Q: The target is a carrier domain-containing protein from Actinomycetes, possibly just one domain of it: MSVETGTQRDVLEVVLVHCWESTLRKKPIGVDDNFFALGGHSLAAMRVATRLRKSLGVTVDYGMVLEHLTVAALARALRDSGVPSSELDRAGHAYVAEHGLAA

The starting binder is a nanobody: EVQLVESGGGLVKPGGSLRLSCAASGFTISSYSMAWFRQAPGKEREFVSKIYRSGFIEYADSVKGRFTISRDNAKNSLYLQMNSLRAEDTAVYYCARMRYGLKPTVDIWGQGTLVTVSS

Modelled complex:
């Protein structure tokens, strides 16, 4: 039986948490934590957008980071962006492996 | 029936002020990023100012320090206070609701309101 619940986690949320932790120099970051409450600002949003381009191959305007203020919201926006979910998953798993994240 | 309706345009002398209003219906204005654009005769429509859903605000360089964007959630309305107006500010001004995917796009335009700055 395939269980849609349990410990399965959106790989984009894992990537984004790591990206935000690295950029904001704070941890742990929860997927519902507010970017500005964590000390985010326009420069941090630009650095997040740059990292997303480099790591996921997704060209995003930094305004997307300022529009979607939680990891969960930003991950959903990326999934709704027209980029195939299989490409996001592949890139996300490569990022997770590269940085030795979650296992 | 999502609509944006601008008002407050008119004729004003250089150095004068106007306040533009944009009444939103069919959606809650604070749930979206909202913007003002303008189109001068013979020119492409250009960005003026936006207020993100978060409340963060951006201005075009040409209006920074003279124009102020704001919103009033109780009236479900967006405003543009325009001070120190110049002839080059003459344009039709449009209220816009923004949609953010990978790039910002406009998903709802208002009808526009004409601002003429003339001696």
């Amino acid at each position: 039986m395939s269980v849609e619940t349990g410990t399965q986690r959106d790989v984009l949320e894992v990537v984004l948490v790591h990206c935000w932790e690295s950029t904001l120099r704070k941890k742990p970051i929860g997927v519902d934590d507010n970017f500005f409450a964590l000390g985010g600002h326009s420069l941090a949003a630009m650095r997040v957008a740059t990292r997303l381009r480099k790591s996921l191959g997704v060209t995003v305007d930094y305004g997307m980071v300022l529009e979607h203020l939680t990891v969960a919201a930003l991950a959903r926006a990326l999934r709704d962006s027209g980029v195939p979910s299989s490409e996001l998953d592949r890139a996300g798993h490569a990022y997770v492996a590269e940085h030795g994240l979650a296992a | 029936e999502v609509q944006l309706v601008e008002s407050g345009g008119g004729l004003v002398k250089p150095g004068g002020s106007l306040r533009l209003s944009c009444a939103a219906s069919g959606f809650t204005i604070s749930s979206y990023s909202m913007a003002w654009f303008r189109q001068a005769p013979g020119k492409e429509r250009e960005f003026v100012s936006k207020i993100y859903r978060s409340g963060f605000i951006e201005y075009a360089d040409s209006v920074k320090g003279r124009f102020t964007i704001s919103r009033d959630n109780a009236k479900n309305s967006l405003y543009l206070q325009m001070n120190s107006l110049r002839a080059e500010d003459t344009a039709v001004y449009y209220c816009a609701r923004m949609r953010y995917g990978l790039k910002p796009t406009v998903d709802i335009w208002g009808q526009g309101t004409l601002v003429t700055v003339s001696s």

How does it sit?

A: All structures and outcomes here come from computational prediction, not measurement. Numbering is sequential along each chain, with no antibody scheme.

The binder covers a patch of helices and loops. In CDR1, S33 hydrogen-bonds to target E67. In CDR2, Y52 rests on target G63 and L66, S54 on F36 and L69, and F56 on L66, while E58 hydrogen-bonds to target Y62. In CDR3, Y100 lies against target G63 and E67, with a backbone hydrogen bond to H68. Binder L102 meets target V58 and S81 and pairs backbones with D61, which binder P104 also touches.

Q: Each step makes swaps in the best design so far. Should I expect R53K with G101A to boost binding?

A: No, expect about the same, so the start stays. Binder R53 grazes target E67 and H68, whereas lysine settles against E67. Position 101 only brushes target M64 either way. Keeping the positive charge and adding one methyl apparently disturbs little.

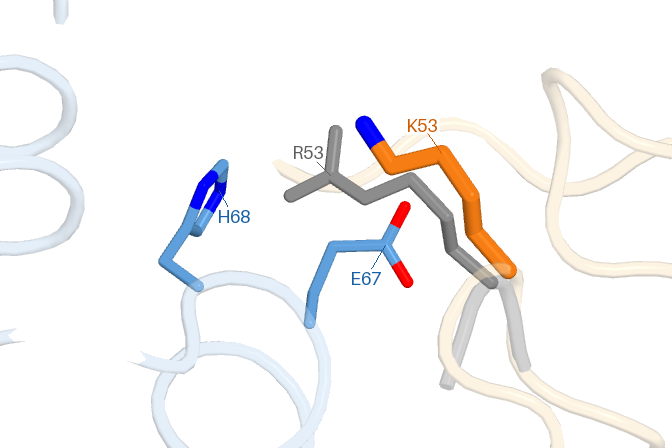
R53K beside target E67 and H68, with the old side chain gray, the new one orange and target residues blue. The close-ups each come from a single predicted structure, whose polar contacts are dashed; the description keeps to bonds found in a majority of the models.

Q: Is binding worse or better with S54L and G101L?

A: Far worse, the model predicts, with no reliable placement for the binder. Serine by target F36 and L69 and glycine by M64 are both small, so leucine may crowd either spot.

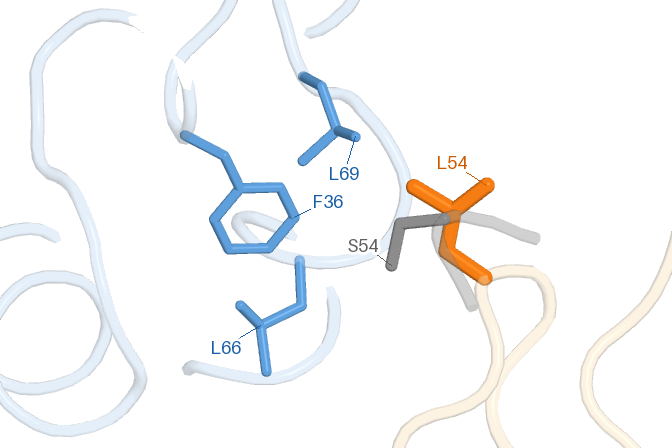
S54L near target F36, L66 and L69.

Q: How does binding shift, if at all, with R53D and L102M?

A: It shifts sharply downward in the prediction, and the new contacts are uncertain. Aspartate could repel target E67, while flexible methionine may fit against V58 less snugly than leucine.

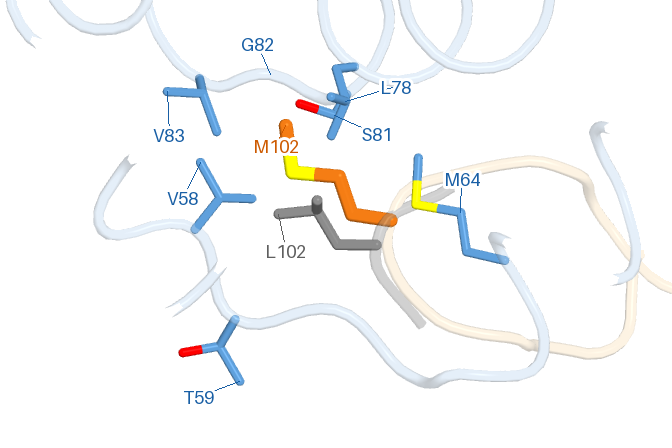
L102M overlaid on the starting pose, near target V58, M64 and S81.

Q: Where does S54D with G101M land relative to the best design so far?

A: Far below it in predicted binding. No clear pose emerges, but a charge beside hydrophobic target F36 and L69 could be costly, as could bulk near M64.

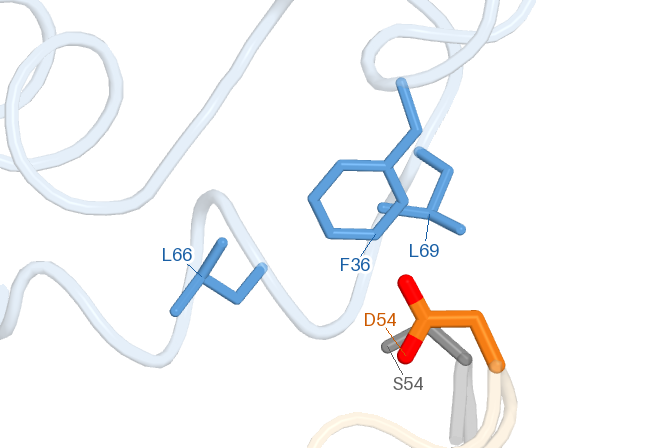
S54D overlaid on the starting pose, near target F36, L66 and L69.

Q: Should I expect a boost from S54V with G101P?

A: No, expect a decline. The geometry is unresolved, though branched valine may crowd target F36 and L69, and proline may restrict a binder loop that glycine leaves flexible.

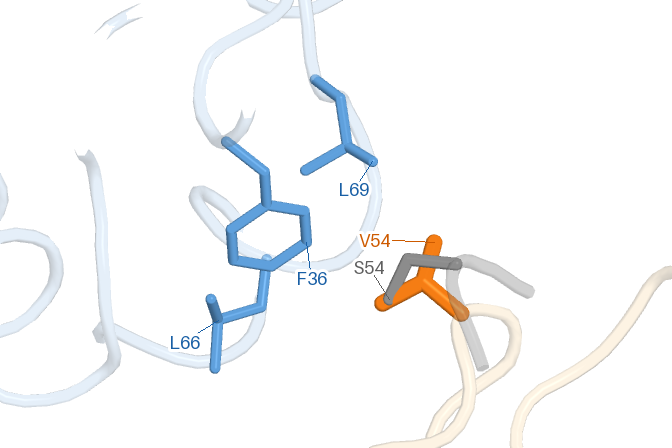
S54V beside target F36, L66 and L69.

Q: Is binding worse or better with R53N and L102Y?

A: Much worse, by prediction, with no dependable pose. Asparagine removes a positive charge near target E67, and tyrosine's polar-tipped ring may not suit leucine's place by V58 and S81.

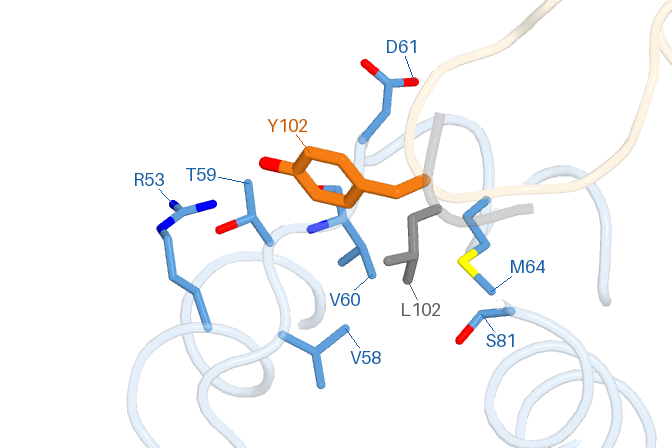
L102Y overlaid on the starting pose, near target V58, D61 and S81.

Q: How does binding shift with S33M and F56L?

A: Predicted binding drops steeply, and the binder's placement is unclear. Methionine gives up serine's hydrogen bond to target E67 and needs more room, while leucine offers target L66 less surface than phenylalanine. Either could matter.

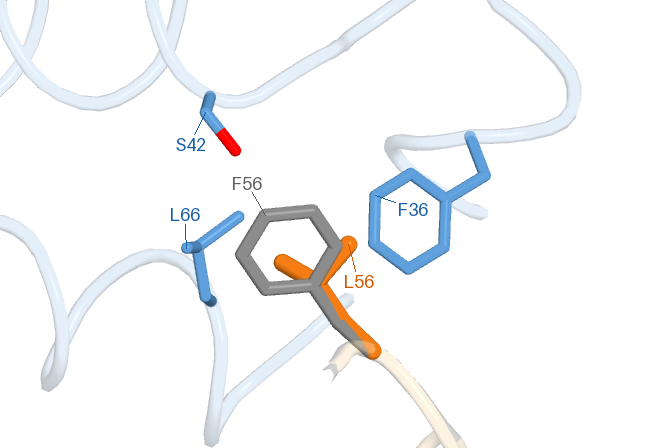
F56L near target F36, S42 and L66.

Q: Where does R53K with L102F land?

A: Below the start in computed binding. Lysine is tolerated in the first step, so suspicion falls on phenylalanine, perhaps too rigid beside target V58 and S81. There is no trustworthy pose to confirm that.

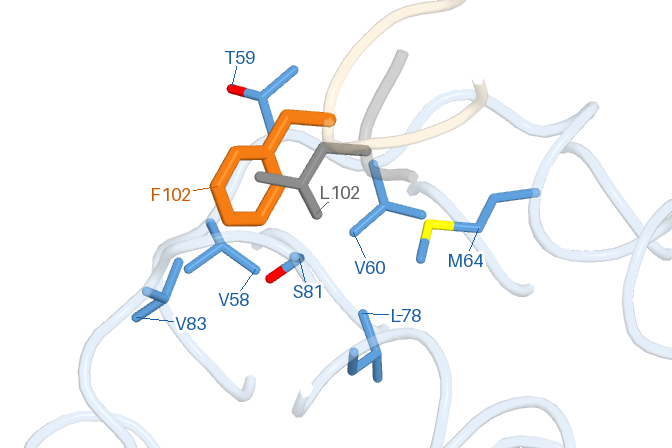
L102F near target V58, M64 and S81.

Q: Should I expect L102Y with P104K to boost binding?

A: No, expect a large decline. Lysine might seem suited to target D61, but no convincing arrangement appears. Proline, which rests on D61, may also shape the binder loop, and tyrosine again puts a ring in leucine's place.

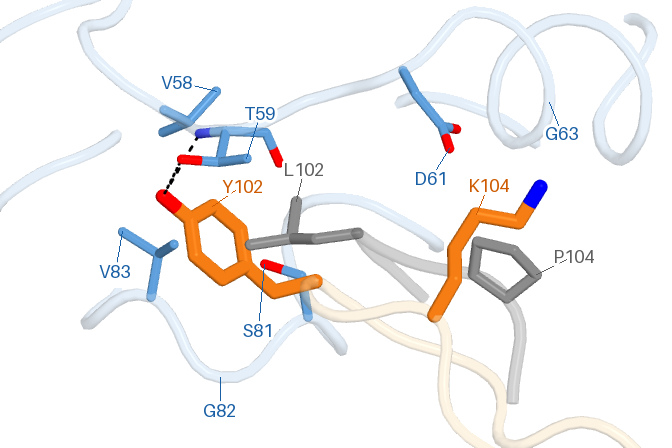
L102Y and P104K near target V58, D61 and S81.

Q: Is binding worse or better with S33L and L102I?

A: Far worse in the model, with contacts left uncertain. Leucine's side chain cannot hydrogen-bond to target E67 and may crowd it. Isoleucine branches close to the backbone, possibly disturbing the pairing with target D61.

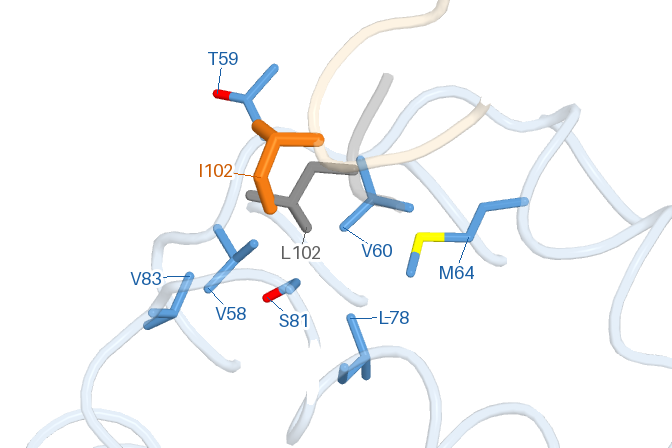
L102I near target V58, M64 and S81.

Q: Can you tell me how binding shifts with S54R and Y100N?

A: It is predicted to fall a long way. No pose is firm, but asparagine probably cannot cover target G63 and E67 as tyrosine does, and arginine brings bulk and charge toward F36 and L69.

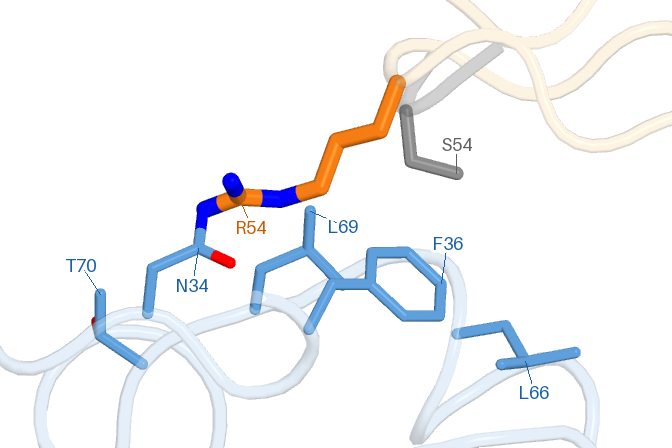
S54R overlaid on the starting pose, near target F36, L66 and L69.

Q: Where does Y52V with F56R land?

A: Far below the start in predicted binding, without a settled pose. Both original rings lie on target L66, so this step probably strips away much of its hydrophobic cover.

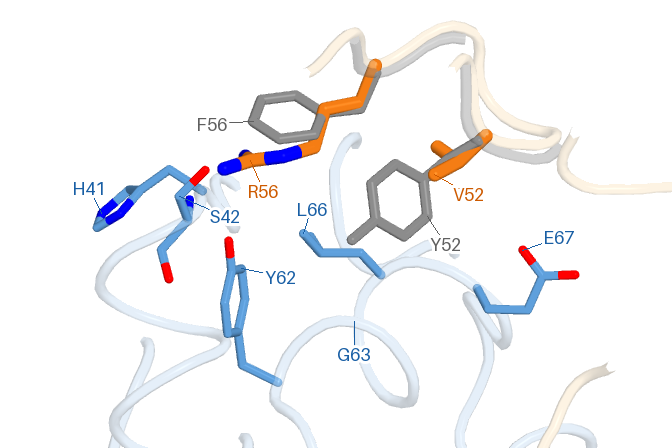
Y52V and F56R overlaid on the starting pose, near target Y62, G63 and L66.

Q: Should I expect a boost from S33V with S54I?

A: No, expect a steep decline. Two serines, by target E67 and by F36 and L69, become branched hydrophobic residues. Crowding is plausible, although the new contacts cannot be read reliably.

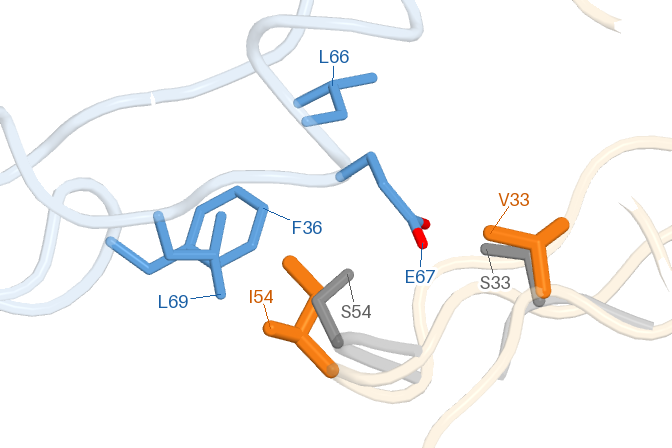
S33V and S54I overlaid on the starting pose, near target F36, E67 and L69.

Q: Is binding worse or better with R53L and S54V?

A: Much worse, as modelled, and the pose is doubtful. Leucine offers target E67 neither charge nor a side-chain hydrogen bond, and valine may again be too wide beside L69.

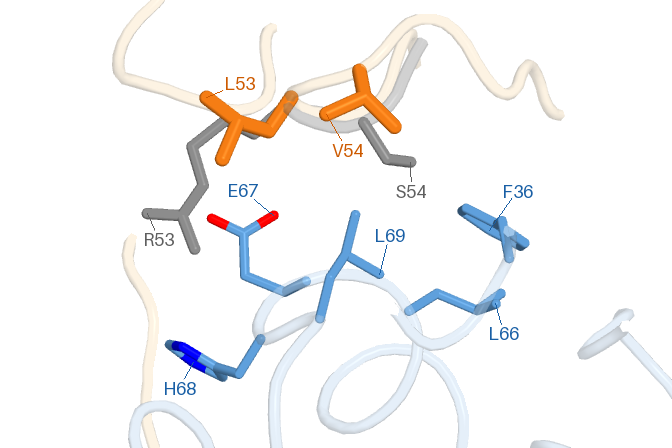
R53L and S54V overlaid on the starting pose, near target F36, E67 and L69.

Q: How does binding shift with K103Y and P104D?

A: Sharply downward, the prediction says, leaving placement unresolved. Binder K103 has no consistent target contact, so contacts say little about that swap. Aspartate loses proline's rigidity and may repel target D61.

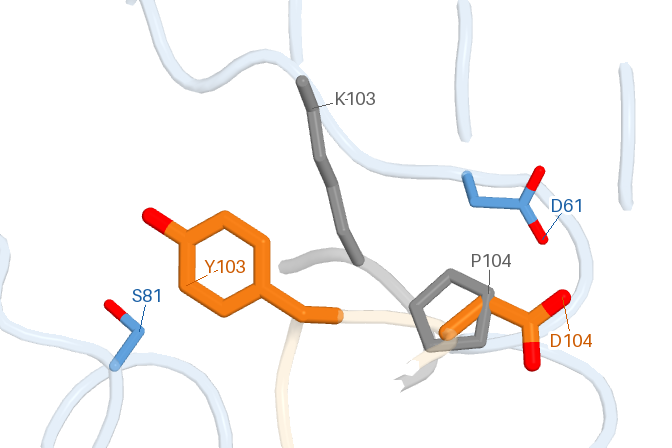
K103Y and P104D overlaid on the starting pose, near target D61 and S81.

Q: Where does E58F with L102W land?

A: Far below the start in predicted binding, so the start remains the best design so far. Phenylalanine cannot keep glutamate's hydrogen bond to target Y62, and tryptophan may overfill the space by target V58, though no credible pose shows this.

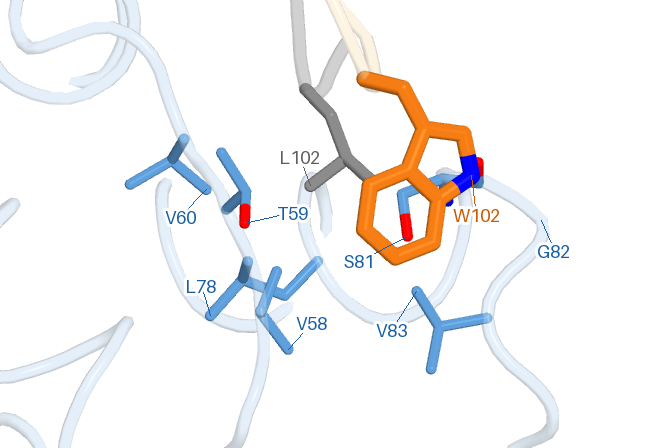
L102W overlaid on the starting pose, near target V58, L78 and S81.

Q: Should I expect R53S with S54G to boost binding?

A: Yes, a boost is predicted, and both swaps carry forward. Where arginine only skims target E67 and H68, S53 hydrogen-bonds to E67 twice, once through backbone. G54 gives up serine's packing on target F36 and just brushes L69. Glycine may let the loop bring S53 into place, but neither swap is tested alone.

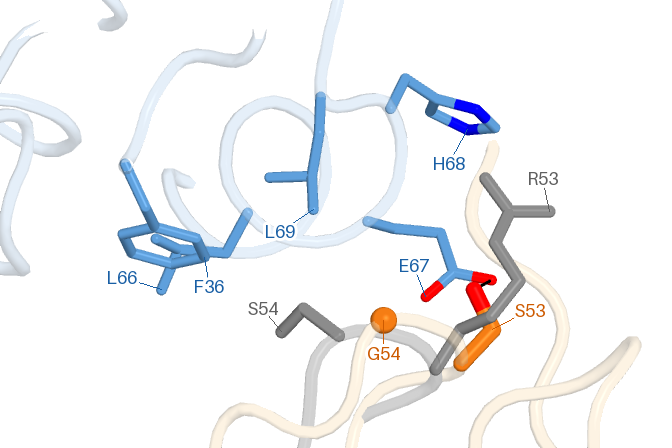
R53S and S54G near target F36, E67, H68 and L69.

Q: Is binding worse or better on adding S33A and V106I?

A: Far better, the model predicts, making this the best design so far. Alanine loses serine's hydrogen bond to target E67 and scarcely reaches it, while neither residue at binder position 106 holds a target contact. The contacts therefore don't explain the gain. Perhaps S53 already satisfies E67, or isoleucine steadies CDR3.

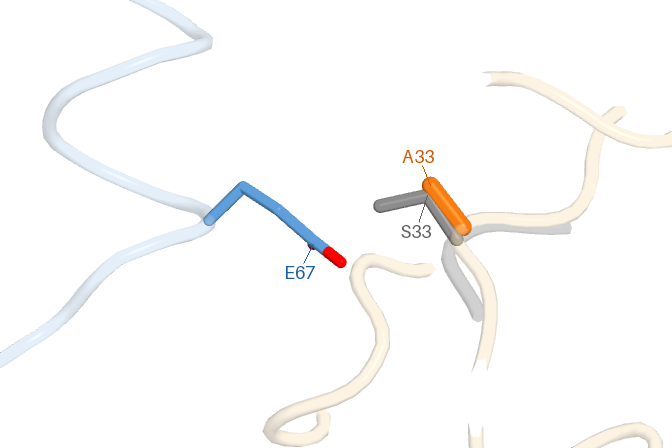
S33A beside target E67.

Q: From there, how does binding shift with A33G and S53R?

A: Far downward in the prediction, with no secure pose, so neither swap stays. Restoring arginine removes the serine that hydrogen-bonds to target E67, and glycine removes the methyl beside it and may loosen CDR1. Either could contribute.

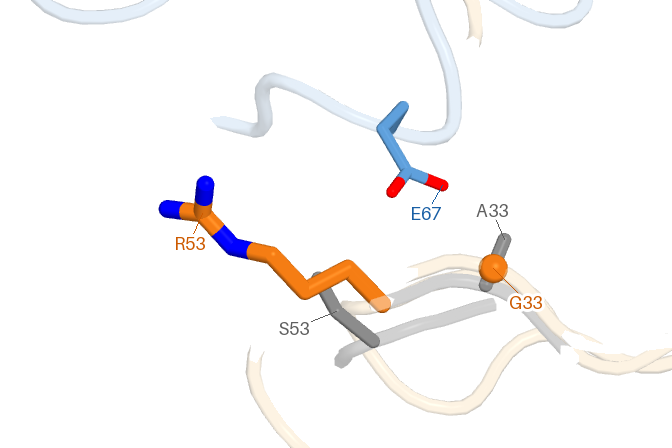
A33G and S53R beside target E67.

Q: Which design is best overall?

A: The one carrying S33A, R53S, S54G and V106I: EVQLVESGGGLVKPGGSLRLSCAASGFTISSYAMAWFRQAPGKEREFVSKIYSGGFIEYADSVKGRFTISRDNAKNSLYLQMNSLRAEDTAVYYCARMRYGLKPTIDIWGQGTLVTVSS

Its predicted binding is far better than the start's, with moderate confidence in the modelled interface.

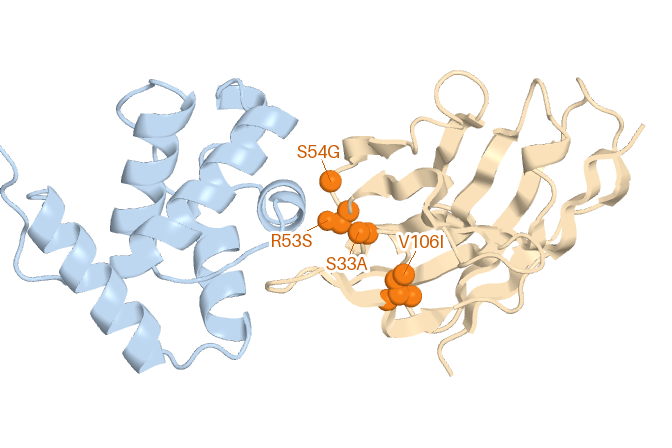
The final complex, with the target pale blue, the binder pale orange and side chains that differ from the start as orange spheres.

Q: What does this target want from a binder?

A: The predictions favor aromatic cover for the helix running through target G63 and L66. Binder Y52 lies on G63, L66 and E67, F56 on F36 and L66, and Y100 on G63, M64 and E67, with a backbone hydrogen bond to H68. The favored polar partners are binder S53 for target E67 and binder E58 for target Y62.

In CDR3, they favor leucine at 102, against target V58, M64 and S81 and backbone-paired with D61, and proline at 104 on D61. They also favor alanine at 33 together with isoleucine at 106, and glycine at 54 together with S53.

They disfavor variants with bulk at binder positions 33, 54 or 101, replacements for L102, lost aromatic rings, or new acidic side chains near target D61 and E67. Because every step pairs two swaps, these preferences are firmer for the combinations than for any single position.